# Mutating a minibinder against a Paenibacillus MPN domain

The starting design is a 91-residue helical minibinder that rests against an MPN domain-containing protein from Paenibacillus.

Target: MTSDALRQLIAHSLEALPAEACGLLLSRDDDLTIDCIVPIRNSSPSPERRFSFDPRDWIKAFYDAQKNQQHLVGFFHSHPSGAPLPSATDYAGLPQGYGGIYCIVSAAPDAPLVKAYREHDGELHPLGRVCILRG

Starting design: SMAEKLVRATKKAIKAGKATPEEVEEVLYLELIEFLRKLIKGEVKVPDSFDMQGAFVQFVSKKLGMPKKEVKDIFLRIFVDAAGEVLKEEQ

Backbone model:
């Protein structure tokens, strides 16, 4: 993940408080380095504890990414007051066999933290504190 | 209708491995159009950590007995045209 993308991810997650932020992680590069964050409206009826992508905004965002030849690397969402760890709800929403990257942001204003995971067979395997960085 | 019967026959041929690549792509295009319309209308329930590509791939792979990788590859070829059509309807 580029430094600019990480900065944008944290800033957006903080701006969305007290709601969960969510959206797409995109890359223009074949090495799938995340260089673009696309926020999507959280249309959950309980946005402080859950996220749900607004369907029209999701379709439009993915349409635009394809038109711009960007790769969908994965997804993000934030936990306004929780640890950056997958919840039972996050696991229930995990599409199996996708193999993508999931970033969870702890949106603590003093000490925001991002953790990245890779999906494999319905499990989220930690990749470290931050995703892929570009030097 | 005759169109619905043709689509059903083509789906049966896909399950039997007898459909041409063109027939497969045409059916998946129509399935994707319907999937996107239903998604916008809230007629399809998807998980909170929604992945639209993955949801379509899983839905169609199960429905037609196709490998997920093959459905995924076709999805990337047809999505822009299908989404463009659906997005025009919602303006």

The binder's second and fourth helices meet a target helix bearing I59, F62 and Y63, and binder E90 forms a salt bridge with target R56. The third helix reaches target W58 and the loops around F51 and P95. All structures and outcomes here are computed, and none has been checked by experiment. Each candidate adds mutations to the running best, initially the starting design, and is compared with it.

## A83F

Binder A83, in the fourth helix, touches target Y63; what happens with phenylalanine there?

The candidate is predicted to bind worse. F83 reaches target I59, F62 and Y63, but binder M52 loses F62 and binder F79 loses Y63, suggesting that the ring crowds its neighbours.

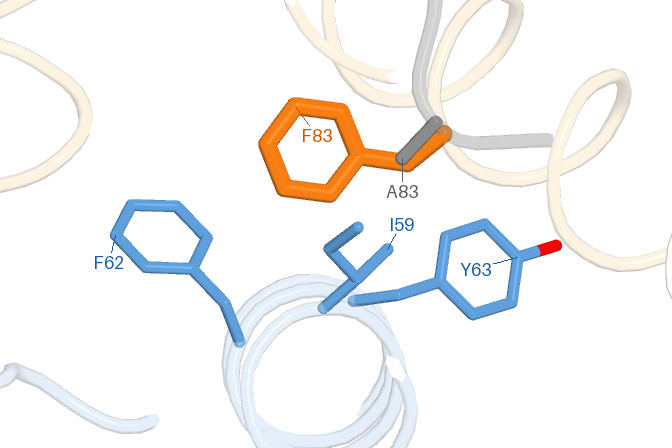
A83F beside target I59, F62 and Y63, with the old side chain gray, the new one orange and target residues blue. Throughout, dashed lines are the polar contacts of just the one model drawn; the description keeps to bonds found in a majority of the models.

## F79I

How does isoleucine compare with binder F79, which lies against target F62, Y63 and Q66?

It ranks lower, and no reliable binding arrangement emerges. A short, branched side chain probably cannot cover this aromatic patch as a flat ring does.

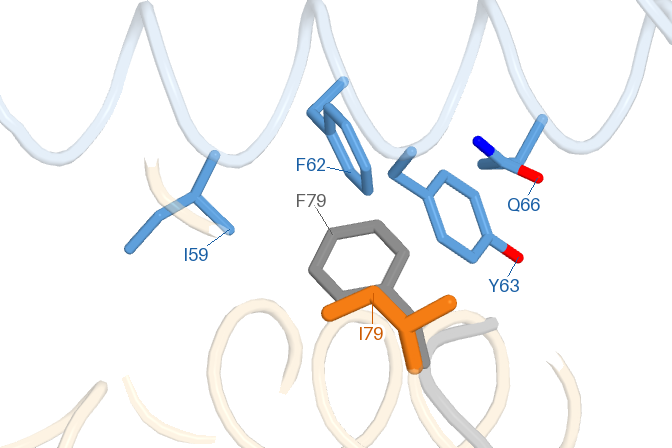
F79I with target I59, F62, Y63 and Q66.

## Q53A

Binder Q53, in the third helix, only grazes target F62, so what does alanine do?

The ranking is essentially unchanged, and Q53 stays. A53 meets target W58, while binder F50 gains contacts and binder D48 and M52 lose some, perhaps an even trade.

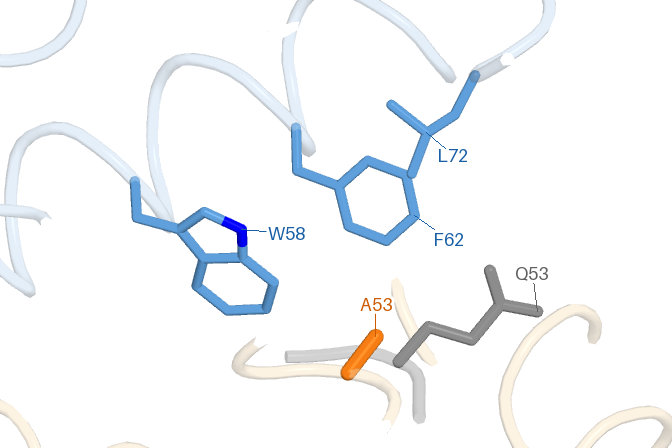
Q53A with target W58, F62 and L72.

## D51N+M52Q+L87E

Binder D51 touches target F75, P95 and Y98; binder M52 touches W58, I59 and F62; binder L87 touches I59, K60 and Y63. What if they become asparagine, glutamine and glutamate?

Predicted binding is far worse, with no dependable model of the complex. Putting polar groups in place of two greasy side chains is a plausible cause, though the mutations cannot be separated.

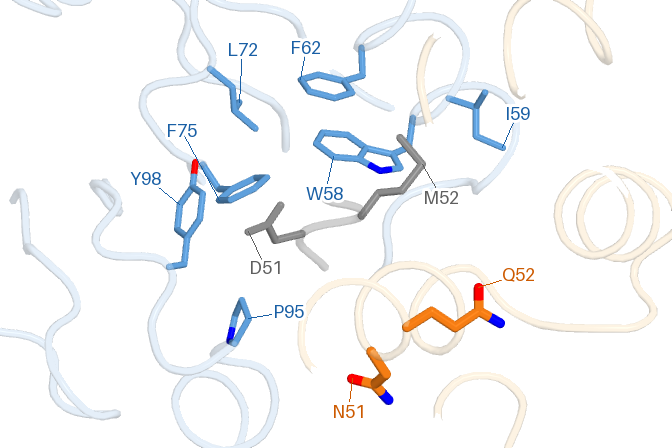
D51N and M52Q laid onto the earlier design's pose, with target W58, I59, F62, F75, P95 and Y98.

## L87I

What comes of swapping binder L87 for its isomer against target I59, K60 and Y63?

The mutation is expected to hurt. I87 touches the same residues, and binder P47 loses target G93, which explains little. Isoleucine's poorer fit in helices may contribute.

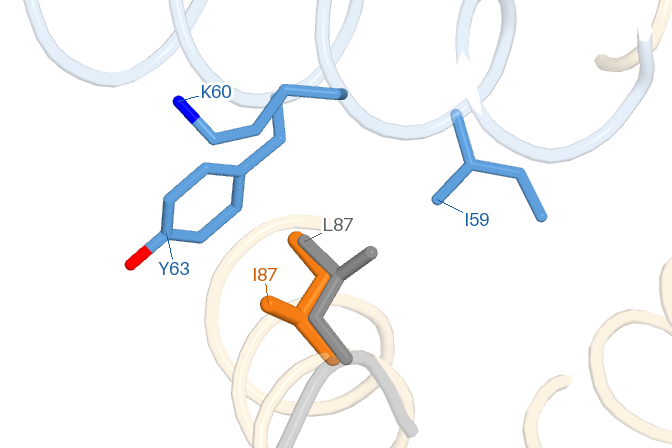
L87I with target I59, K60 and Y63.

## K68L+F79T

Binder K68 has no lasting hold on the target, while binder F79 covers target F62, Y63 and Q66. How do leucine and threonine fare?

This candidate ranks lower. L68 also stays clear, T79 keeps only target F62, and binder V80 loses target K67. Reduced coverage at 79 is the likelier cause.

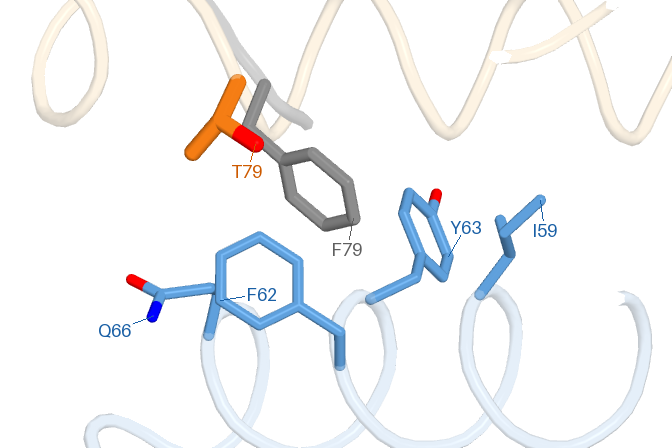
F79T with target I59, F62, Y63 and Q66.

## L36F

Binder L36, in the second helix, leans on target I59; does a ring change anything?

Predicted binding is about the same, so leucine is retained. F36 still meets I59, and binder V80 loses target K67. The extra bulk seems to find no new partner.

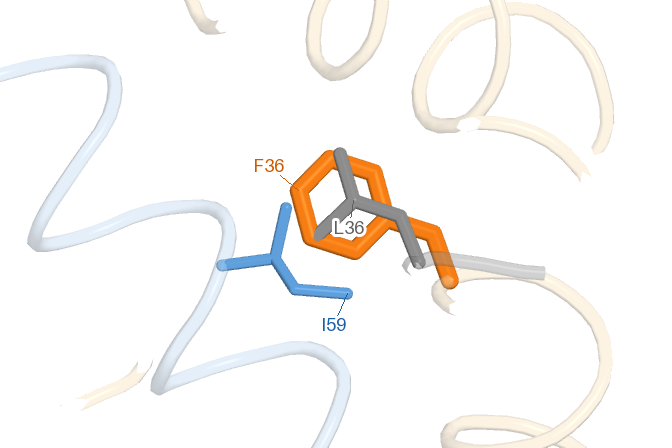
L36F with target I59.

## L36A+D48P+F79E

Binder L36 touches target I59, binder D48 touches target F51, and binder F79 spans target F62, Y63 and Q66. What follows from alanine, proline and glutamate?

The candidate ranks far lower and cannot be placed reliably. Each mutation could contribute: alanine removes hydrophobic surface, proline restricts the backbone, and glutamate brings charge to an aromatic patch.

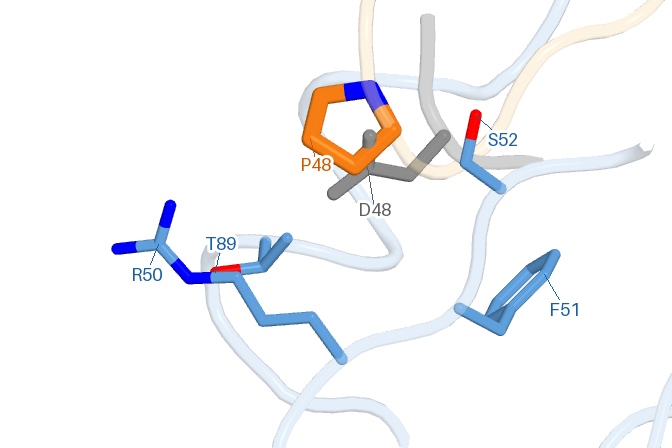
D48P with target R50, F51, S52 and T89.

## L36E+L39E+D48E

What if glutamate replaces binder L36 and L39, both against target I59, and binder D48, against target F51?

These mutations are expected to hurt badly, and the docking becomes uncertain. Burying two carboxylates against I59 would be costly, though the part played by E48 is unknown.

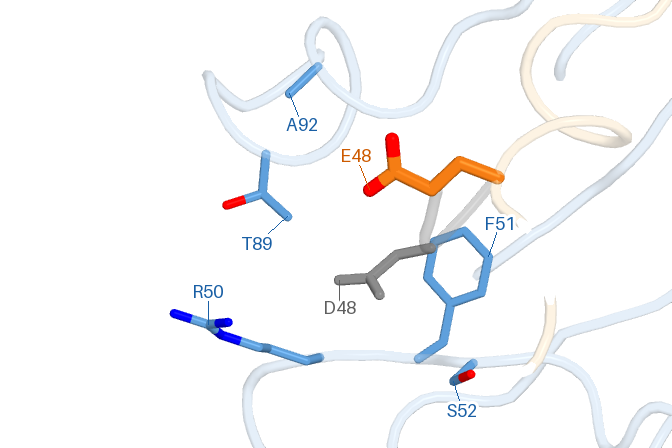
D48E laid onto the earlier design's pose, with target R50, F51, S52, T89 and A92.

## P47F+G54F+G84A

Binder P47 touches target G93, binder G54 has no persistent partner, and binder G84 skims target Y63. What do two phenylalanines and an alanine bring?

The candidate is predicted to bind better and becomes the running best. F47 meets target G93 and P95, F54 reaches target G97 and Y98, and binder Q53 settles against target F62. A84 still only skims Y63. The rings may help by covering the loop, and replacing glycines may steady the helices, but no mutation can be credited alone.

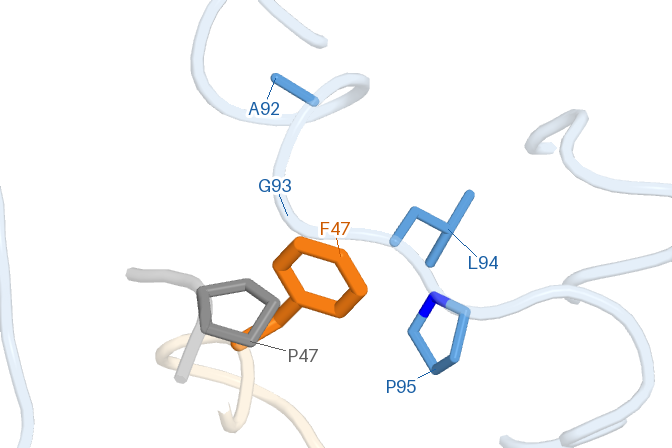
P47F with target A92, G93, L94 and P95.

## I40L+D48Y+Q53N

Binder I40 now touches target R56 and I59, binder D48 touches target F51 and hydrogen-bonds to S52, and binder Q53 meets target F62. How do leucine, tyrosine and asparagine compare?

They rank lower. L40 adds target P55, N53 keeps F62, and Y48 hydrogen-bonds to target D90 and the T89 backbone. The bond to S52 disappears, as does a backbone hydrogen bond between binder L87 and target R56. The gains may not repay those losses.

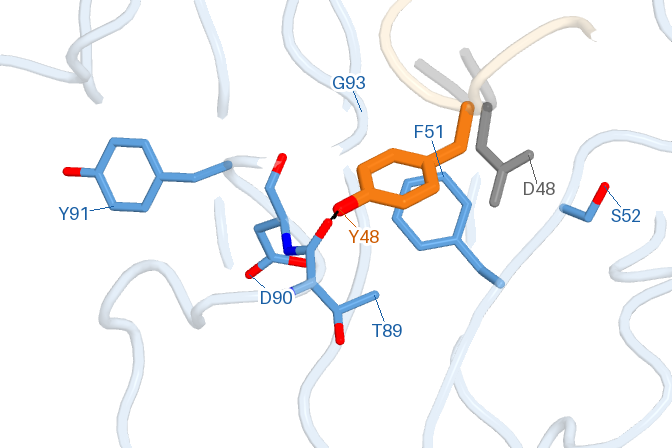
D48Y with target F51, S52, T89 and D90.

## F47W+F75L

Binder F47 lies on target G93 and P95, and binder F75 on target F62. What happens with tryptophan and leucine?

The pair is expected to help and joins the running best. W47 merely brushes target A92 and G93, and L75 loses regular contact. However, binder D51 gains target F62, and binder Q53 and L76 form hydrogen bonds with target Q66, the latter involving backbone. The benefit may therefore be indirect.

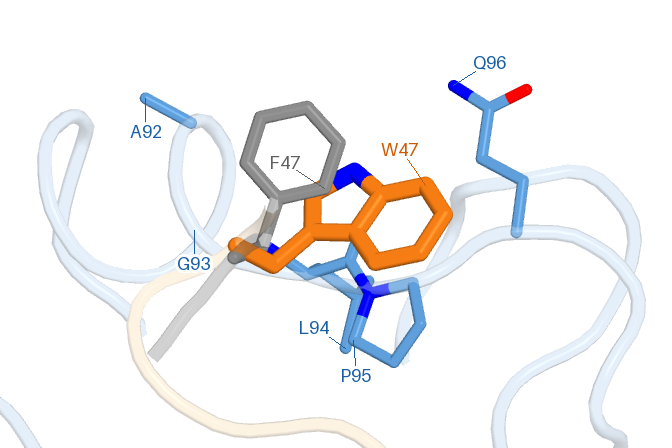
F47W with target A92, G93, L94, P95 and Q96.

## F79W+L87V

Binder F79 touches target F62 and Q66, while binder L87 touches target R56, I59 and K60, with a backbone hydrogen bond to R56. Where do tryptophan and valine lead?

The candidate ranks far lower, without a trustworthy pose. Tryptophan may be too large, or valine too short and branched; either could unseat the fourth helix.

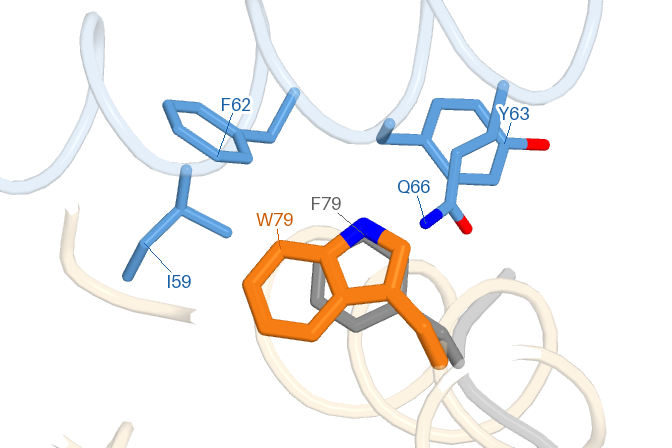
F79W with target I59, F62, Y63 and Q66.

## D48N+F50W

Binder D48 currently has no regular partner, and binder F50 touches target P95 and shares a backbone hydrogen bond with target W58. What do asparagine and tryptophan do?

Predicted binding is worse, and the binder moves. N48 meets target T89 and W50 lies along target G93, L94 and P95, but binder D51 loses target F62 and L72, and binder M52 loses target I59. The larger ring may draw the helix toward the loop.

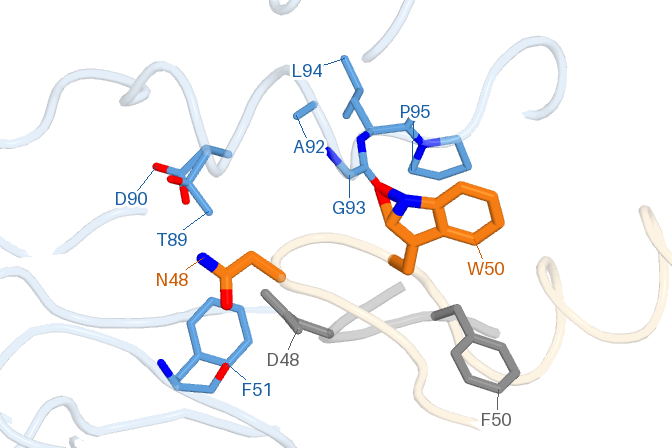
F50W and D48N with target F51, T89, G93, L94 and P95.

## W47V+F79M+L87D

Binder W47 brushes target A92 and G93, binder F79 meets target F62 and Q66, and binder L87 meets target R56, I59 and K60. How do valine, methionine and aspartate perform?

They are expected to hurt severely, and the prediction offers no credible placement. Two rings vanish and a charge arrives beside I59, any of which could be responsible.

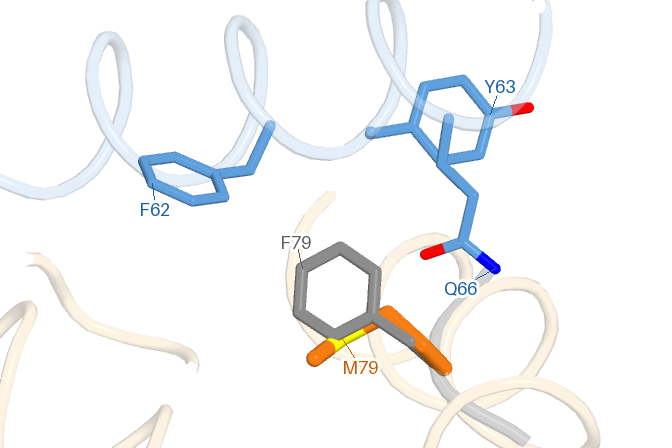
F79M laid onto the earlier design's pose, with target F62, Y63 and Q66.

## D51G

Binder D51 sits against target F62, L72 and Y98; what if its side chain is removed?

The candidate is predicted to bind far worse. The binder repositions, G51 only grazes target W58 and F75, and hydrogen bonds to target W58 and Q66 disappear. Glycine probably both loosens the third helix and removes contact surface.

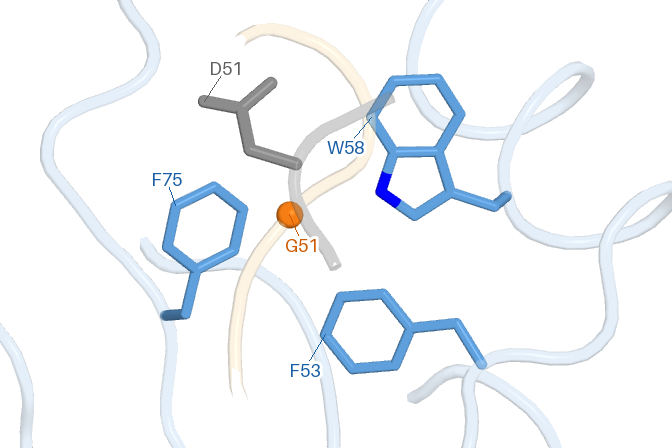
D51G with target F53, W58 and F75, the old binder laid onto the new pose.

## S49F

Binder S49 lightly touches target W58 and P95, so how does phenylalanine compare?

It ranks higher and enters the running best. F49 nestles against target W58 and F62, and the binder reseats: its L39 gains target P55, and its V46 and W47 gain target F53. Burying a ring among aromatics likely outweighs losing binder F50's backbone hydrogen bond and binder D51's contacts with target F62 and L72.

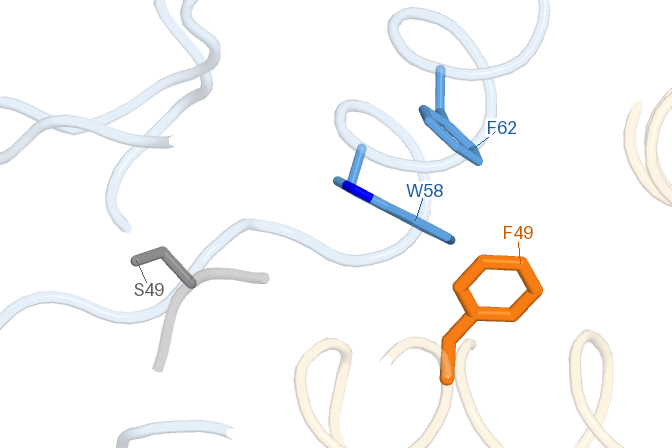
S49F with target W58 and F62, the old binder laid onto the new pose.

## D48G

Binder D48 makes no consistent contact with the target; what does glycine do there?

Predicted binding falls sharply. The binder slides, G48 skims target F51, F53 and G93, and the newly gained contacts of binder L39, V46 and W47 are lost. Aspartate may support the third helix's shape, which flexible glycine would relax.

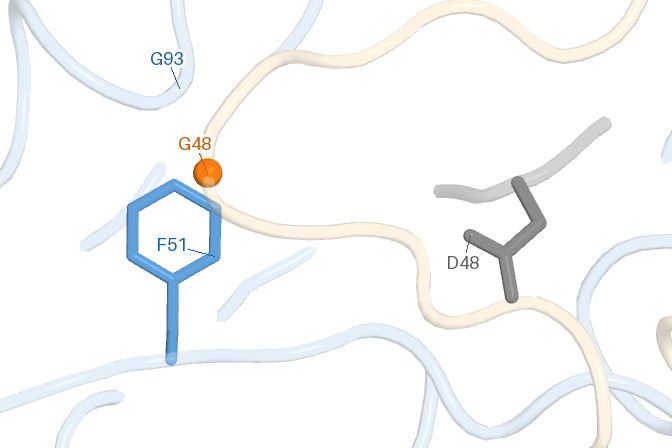
D48G with target F51 and G93, the old binder laid onto the new pose.

## D51L+L76K+F79L

Binder D51 touches target P95 and hydrogen-bonds to the Q96 backbone, binder L76 meets target F62 and Q66, and binder F79 spans target W58, F62, Y63 and Q66. What about leucine, lysine and leucine?

The candidate ranks far lower. L51 only brushes Q96, K76 keeps just Q66, and L79 just F62. The lost hydrogen bond and thinner aromatic packing probably both matter.

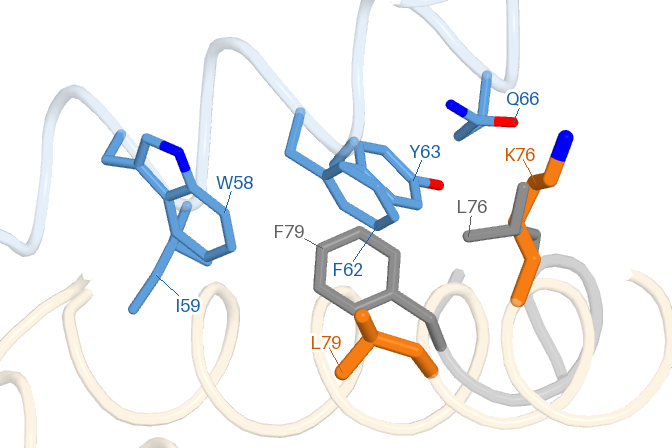
F79L and L76K with target W58, I59, F62, Y63 and Q66.

## The overall best design

The best design carries P47W+S49F+G54F+F75L+G84A. It is predicted to bind far better than the start, and its interface is modelled with confidence.

Final design: SMAEKLVRATKKAIKAGKATPEEVEEVLYLELIEFLRKLIKGEVKVWDFFDMQFAFVQFVSKKLGMPKKEVKDILLRIFVDAAAEVLKEEQ

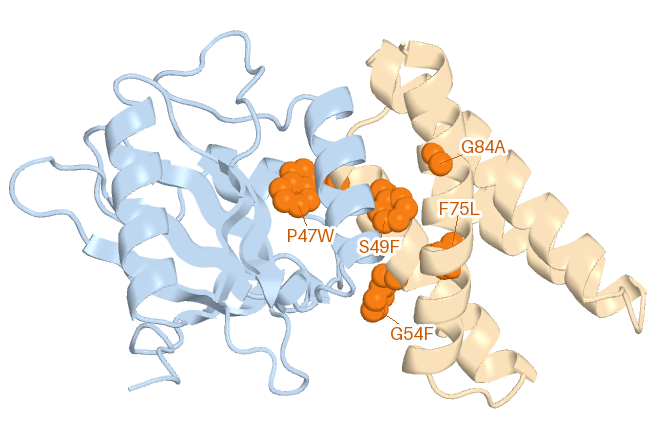
The whole final complex, with the target pale blue, the binder pale orange and side chains that differ from the start as orange spheres.

## What this target wants

The predictions favor hydrophobic coverage of the target helix bearing W58, I59, F62 and Y63. Binder F49 and F79 supply rings against W58 and F62, while binder L36, L39, I40 and L87 surround I59. Binder L76 and V80 extend the contact to target Q66, small alanines at 83 and 84 sit by target Y63, and binder E90 pairs with target R56.

Toward the loops, the predictions favor aromatics at binder 47, 50 and 54. In the final model, W47 touches target F51, F53, F75, P95 and Y102 and hydrogen-bonds to the G93 backbone. F50 lies among target W58, L72, F75, P95 and Y98, and F54 covers target G97. Binder D51 adds a hydrogen bond to the target's Q96 backbone.

Single mutations argue against glycine at binder 48 or 51, phenylalanine at 83, and isoleucine at 79 or 87. Combined mutations suggest, less certainly, avoiding acidic side chains against target I59 and keeping binder F79, since every candidate that replaces it ranks lower.